# Fitting a minibinder to an aromatic patch on NuoE

A loop tyrosine, with phenylalanines close by on either side, marks this site on NuoE, a subunit of NADH-quinone oxidoreductase from Chloroflexota. All structures and binding effects described here were computed, not measured in a laboratory.

Target sequence: MSVATEQAPSAVLDVSPEEKAVLDQILAENKGKPGATMVVLTLTQEKLGYVSPAMQRYLARELGVPLSHIYGVLTFYSFFRMSPVGRHKISICLGTACYVRGGPTLLEKFQQVLGVGVGETTEDRRFTLEVCRCVGACSQAPVVMIDDDIIGRVQPQNVGKILRDYE

Starting minibinder: SHSFSSMSPRQIVRLIERALEEHLDKPRSRDGNGFFSREEFDRATEELAAFFRWLLKKSKLSEKLADRFMRRLERRLRRQ

Here is the predicted structure of the unmutated complex.
Amino acid sequence: MSVATEQAPSAVLDVSPEEKAVLDQILAENKGKPGATMVVLTLTQEKLGYVSPAMQRYLARELGVPLSHIYGVLTFYSFFRMSPVGRHKISICLGTACYVRGGPTLLEKFQQVLGVGVGETTEDRRFTLEVCRCVGACSQAPVVMIDDDIIGRVQPQNVGKILRDYE
Amino acid sequence: SHSFSSMSPRQIVRLIERALEEHLDKPRSRDGNGFFSREEFDRATEELAAFFRWLLKKSKLSEKLADRFMRRLERRLRRQ
Repeated sequence: MSVATEQAPSAVLDVSPEEKAVLDQILAENKGKPGATMVVLTLTQEKLGYVSPAMQRYLARELGVPLSHIYGVLTFYSFFRMSPVGRHKISICLGTACYVRGGPTLLEKFQQVLGVGVGETTEDRRFTLEVCRCVGACSQAPVVMIDDDIIGRVQPQNVGKILRDYE
Repeated sequence: SHSFSSMSPRQIVRLIERALEEHLDKPRSRDGNGFFSREEFDRATEELAAFFRWLLKKSKLSEKLADRFMRRLERRLRRQ
């Protein structure tokens, strides 16, 4: 479903001049090198916050790779973002220990409370919901990370209370 | 919007380990069926290895520690 906004005619079809300047610098330094696609996408996200569809189209053309390859990389690795991220990042651990100890149920509760799916950001840009694999705290399963905080033994009924600490 | 140069070595290592786990554990296909060919998998693996080397050079880890870590990563990648 295409977005019908006040900018609908151009619908963010092209990168802005400011975005283009940043992307061109990244490309000039990394194009043609081994691993260029991953490096360019990572630097784009670092400098611009996310890799928008317009940026994906521009980078695919400049790197000489199919757009589907760019999209595939961005959707395969969980640390990439294709849209603005919320002020706080929530990562639900679905590693083996957390999975068997209720990780999926906990994920469902976060989706319900936040009103978004995996990889999505709340309307107020407060939270982005993700999943991740083992964070090295399996004895504390089920585990949730919010920003740099690791929260263990999280129960679904406490999700709302936990979220209140993250404005 | 901070540069990767502001990430601690620990943060970079965690990012690498997450990416490696995702590469080894998930199917290569966007539809979840795996790779269309061995050549496609090998190319993605080489690209990921080059990316890890780039990250480690940015990490400010000592060259000795980064080399040891990279050798361990490459060993895991070759097991596929």

That tyrosine is the target's Y77. In the 80-residue starting binder, helix 2 lay along the target's Y77, S78 and F79, helix 3 covered its M38, V39, T42 and L43, and helix 1 met its E46. Each variant was made from the template, meaning the best design so far. Replacements always refer to the binder.

## F4L/H23N

Against the target, F4L/H23N made for a far worse predicted binder. In helix 1, F4 had rested against the target's T42 and E46, while H23 in helix 2 had hydrogen-bonded to Y77. The variant could not be placed reliably, so either loss may have been responsible.

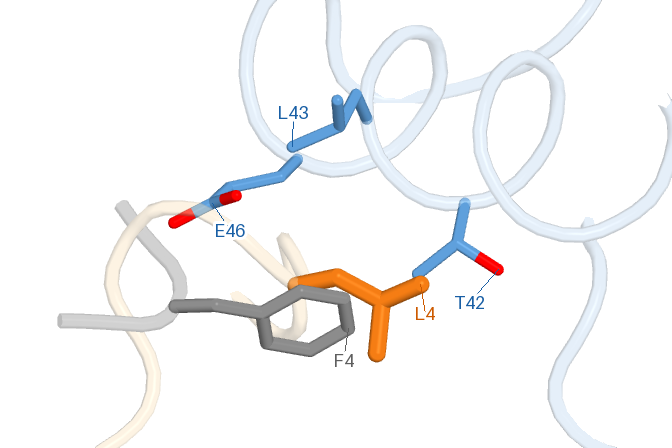
F4L laid onto the earlier pose, with the old side chain gray, the new one orange, and target residues T42, L43 and E46 blue. These views use one predicted model apiece and draw its polar contacts as dashes; a bond that most other predictions lack is treated as absent in the text.

## F4H/L15M

With F4H/L15M in place, the binder was predicted to roughly match the template, which was kept. The pose shifted and H4 only grazed the target's E46, while M15 in helix 2 preserved the contact with target F79. Phenylalanine was apparently not essential at position 4.

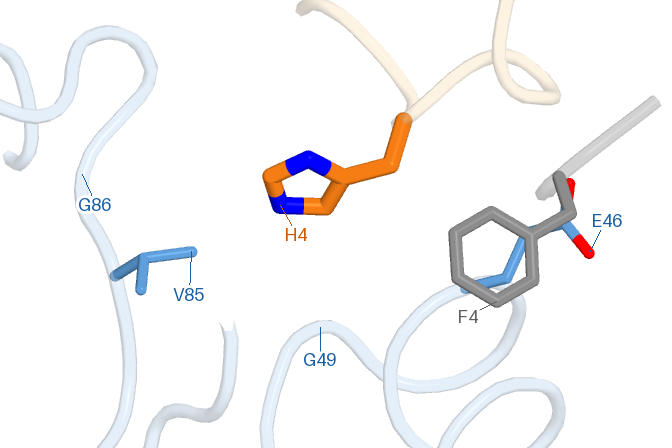
F4H near target E46, with the old binder laid onto the new pose.

## H2Y/E22W

Predicted affinity after H2Y/E22W was sharply reduced. H2 in helix 1 had hardly reached the target, but E22 in helix 2 had hydrogen-bonded to the backbone and side chain of target S78. No dependable pose emerged. A bulky indole cannot accept hydrogen bonds as a carboxylate does, making E22W the likelier cause.

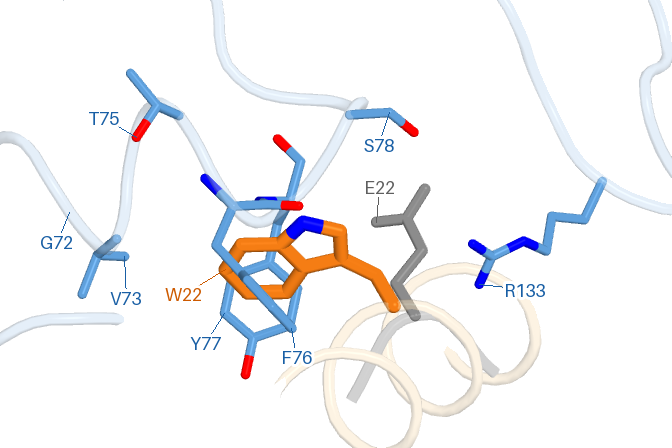
E22W laid onto the earlier pose, near target F76, Y77 and S78.

## R28A/L48F/F51W

R28A/L48F/F51W seemed to help modelled binding greatly, and this variant became the template. In helix 3, F48 kept leucine's contact with target Y77 and also reached M38. W51 still covered the target's M38, V39 and F79, but added a hydrogen bond to T42. Tryptophan's ring NH plausibly suits a greasy surface with a hydroxyl at its edge. Loop position 28 made no lasting contact before or after.

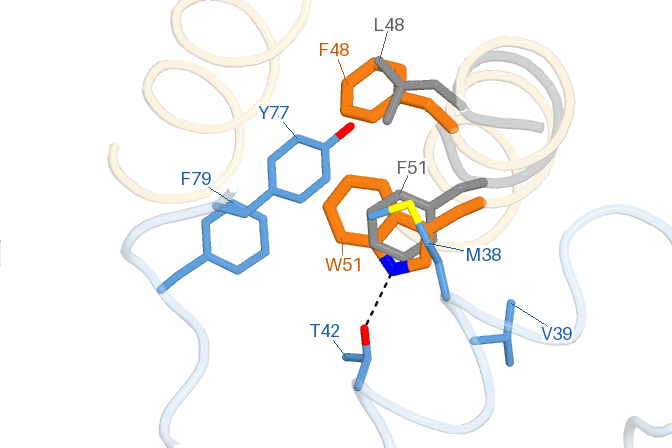
F51W and L48F among target M38, V39, T42, Y77 and F79.

## S1M/H23L/W54V

The binder was next changed by S1M/H23L/W54V, and predicted binding was impaired. L23 traded the hydrogen bond to target Y77 for nonpolar contact. In helix 3, W54 had spanned the target's V39, T42 and L43, whereas V54 merely brushed P34 in a shifted pose. Valine was probably too small, though the lost hydrogen bond may also have mattered. Position 1 stayed off the interface.

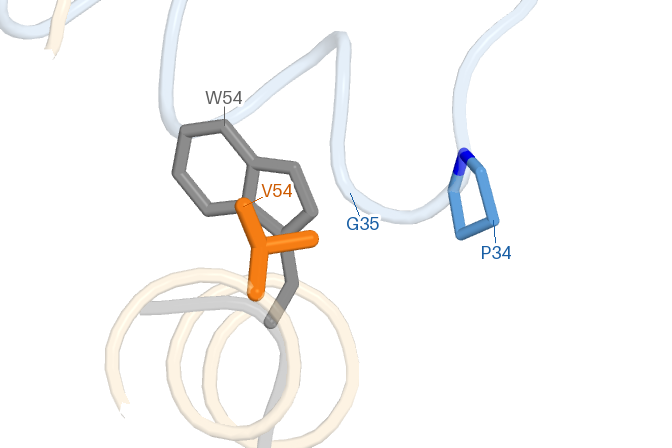
W54V near target P34 and G35, with the old binder laid onto the new pose.

## D25R/F48L

Variant D25R/F48L was computed to be affinity-preserving, and the template stood. Position 25 in helix 2 had no stable partner, and restoring L48 gave up target M38 while keeping Y77. This hints that the earlier large gain owed more to W51 than to F48.

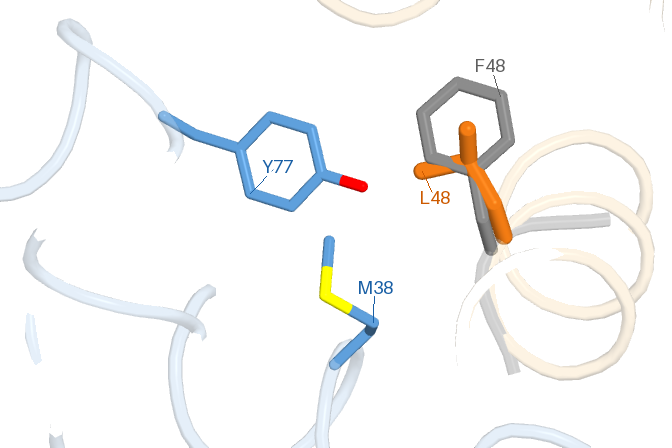
F48L beside target M38 and Y77.

## L15F/E47D

L15F/E47D made for a better predicted binder, and both replacements were carried forward. F15 met the target's F79 as leucine had, now ring against ring. In helix 3, the shorter D47 gave up hydrogen bonds to target T37 and H69 and settled against M38, while the binder's R43 reached H69. Aromatic packing could explain the gain, but neither replacement was tested alone.

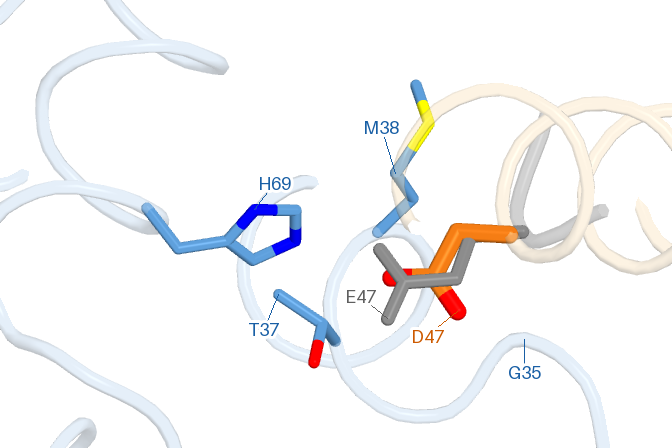
E47D among target G35, T37, M38 and H69.

## F4W/E22S

Carrying F4W/E22S, the binder was predicted to underperform the template by a wide margin. W4 gained contact with target E46, including a backbone hydrogen bond. S22, however, lost glutamate's hydrogen bonds to target S78 and only skimmed that loop. Serine is polar but was presumably too short.

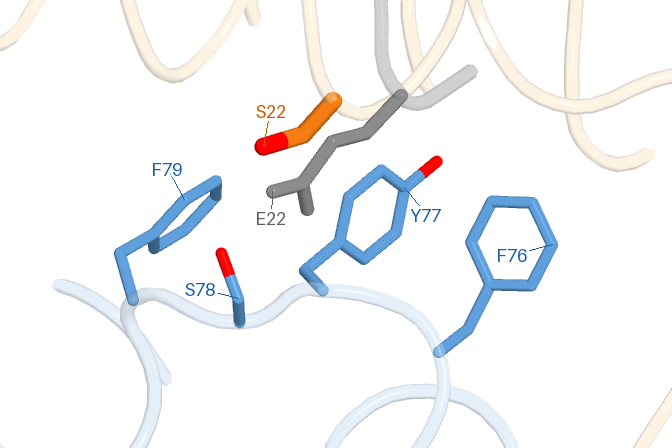
E22S facing target F76, Y77, S78 and F79.

## S3L/S29G

Computed affinity after S3L/S29G was essentially unchanged, as was the template. In helix 1, L3 lost serine's hydrogen bond to target E46, and the binder's K58 lost its salt bridge to the same residue. Loop position 29 remained unengaged. These polar contacts seemed dispensable here.

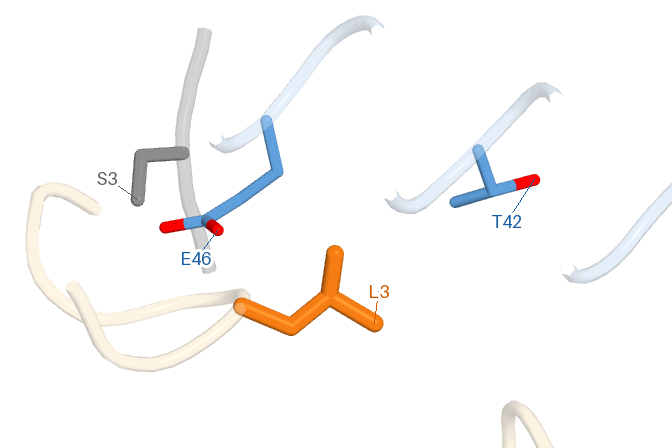
S3L near target T42 and E46, with the old binder laid onto the new pose.

## E22R/A28V

E22R/A28V seemed to hurt modelled binding badly. R22 let go of target S78 and bonded instead to the backbone of F76, which the binder's K26 no longer held. Position 28 only grazed target F76 either way. The reversed charge and longer reach of arginine probably disrupted the polar network along this loop.

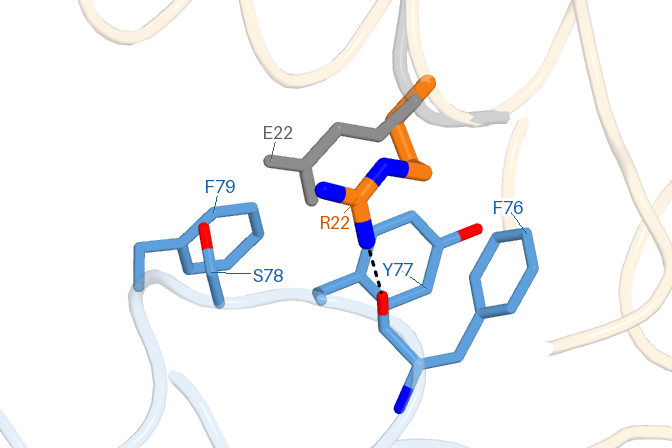
E22R beside target F76, Y77, S78 and F79.

## A44L/D47N/A50I

Helix 3 was changed by A44L/D47N/A50I, with no net effect on predicted binding, so none was kept. L44 reached target Y77, and I50 extended alanine's contact with P34 to G35, but N47 loosened from target M38. Gains and losses may have cancelled.

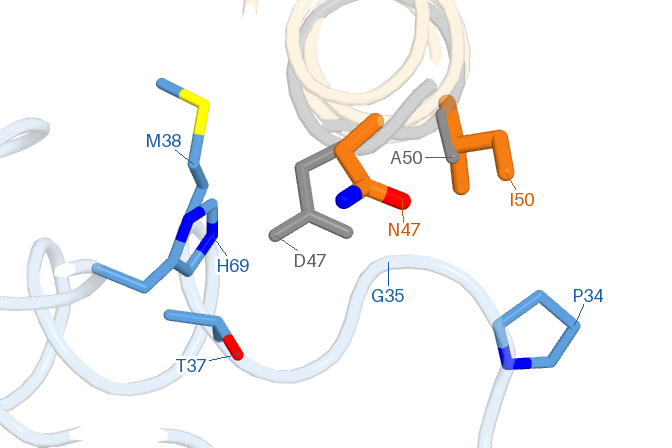
D47N and A50I near target P34, G35, M38 and H69.

## S29V/W51F/W54D

Variant S29V/W51F/W54D was computed to be strongly affinity-lowering, and its placement was uncertain. F51 lacked the NH that had bonded to target T42, and D54 put a charge where tryptophan had covered the target's V39 and L43. Both are likelier causes than the replacement at 29, which had lain outside the interface.

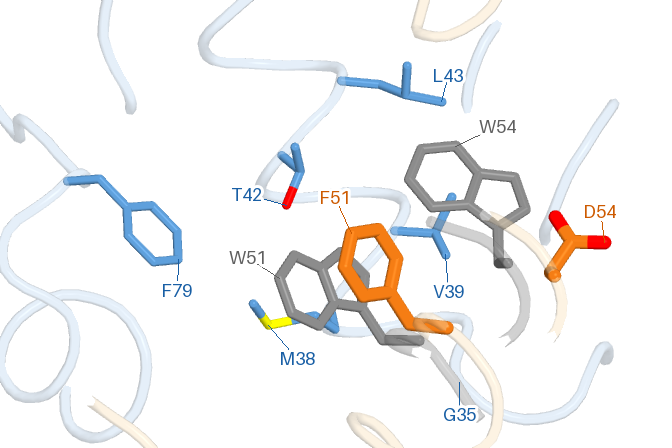
W51F and W54D with target M38, V39, T42, L43 and F79.

## D31N/A50V

D31N/A50V made for a binder of about the same predicted strength and was set aside. Loop position 31 formed no persistent contact, and V50 leaned on target P34 just as alanine had. Extra bulk there appeared to add little.

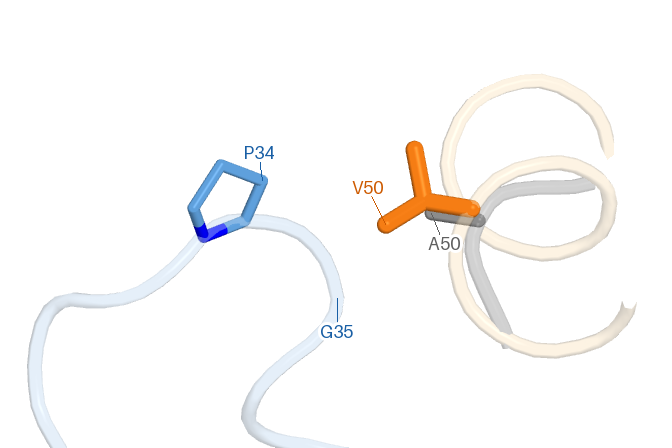
A50V near target P34 and G35, with the old binder laid onto the new pose.

## R18Q/R43N

With R18Q/R43N in place, the binder was expected to match the template, which again stayed. Q18 in helix 2 gained a hydrogen bond to target S78, while N43 in helix 3 lost arginine's contact with H69. Either these effects balanced or neither mattered much.

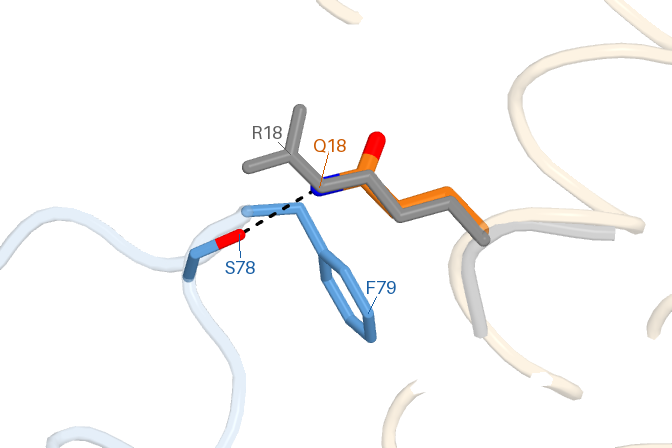
R18Q beside target S78 and F79.

## A44L/K58R

Predicted affinity after A44L/K58R was improved, giving a new template. Both positions sit in helix 3. Where alanine had only brushed target H69, L44 lay against Y77, and R58 kept lysine's salt bridge to target E46. Added burial of the tyrosine or arginine's broader charged group may have helped. Since A44L had also appeared in a neutral variant, the credit remains uncertain.

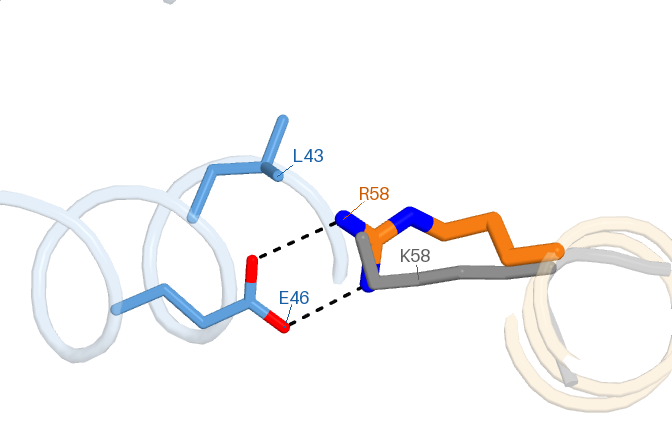
K58R near target L43 and E46.

## The resulting design

The best design carried L15F/R28A/A44L/E47D/L48F/F51W/K58R. It was predicted to bind far better than the start, with a confidently modelled interface.

Final sequence: SHSFSSMSPRQIVRFIERALEEHLDKPASRDGNGFFSREEFDRLTEDFAAWFRWLLKRSKLSEKLADRFMRRLERRLRRQ

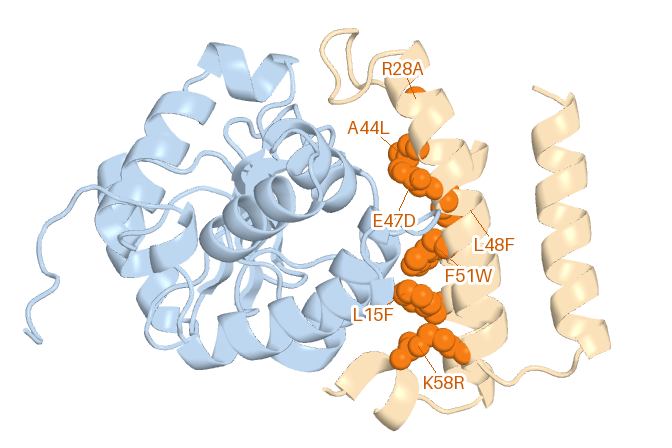
The final complex, with the target pale blue, the binder pale orange and the replaced side chains as orange spheres.

## What this target wants

The predictions favor large aromatics over the target's M38, V39, T42 and L43: tryptophan at binder position 51, where it can hydrogen-bond to T42, and another at 54. They also favor polar partners for the tyrosine's loop, chiefly binder E22 for target S78, alongside H23 for Y77 and K26 for the F76 backbone.

Around these, the best model placed binder F15 against target F79, L44 and F48 against Y77, and R58 opposite E46. Binder positions 3, 18, 43 and 50 looked tolerant. Judging from combined replacements, the predictions argue against making position 22 short, bulky or positive, giving up the histidine at 23, or putting a small or acidic residue at 54.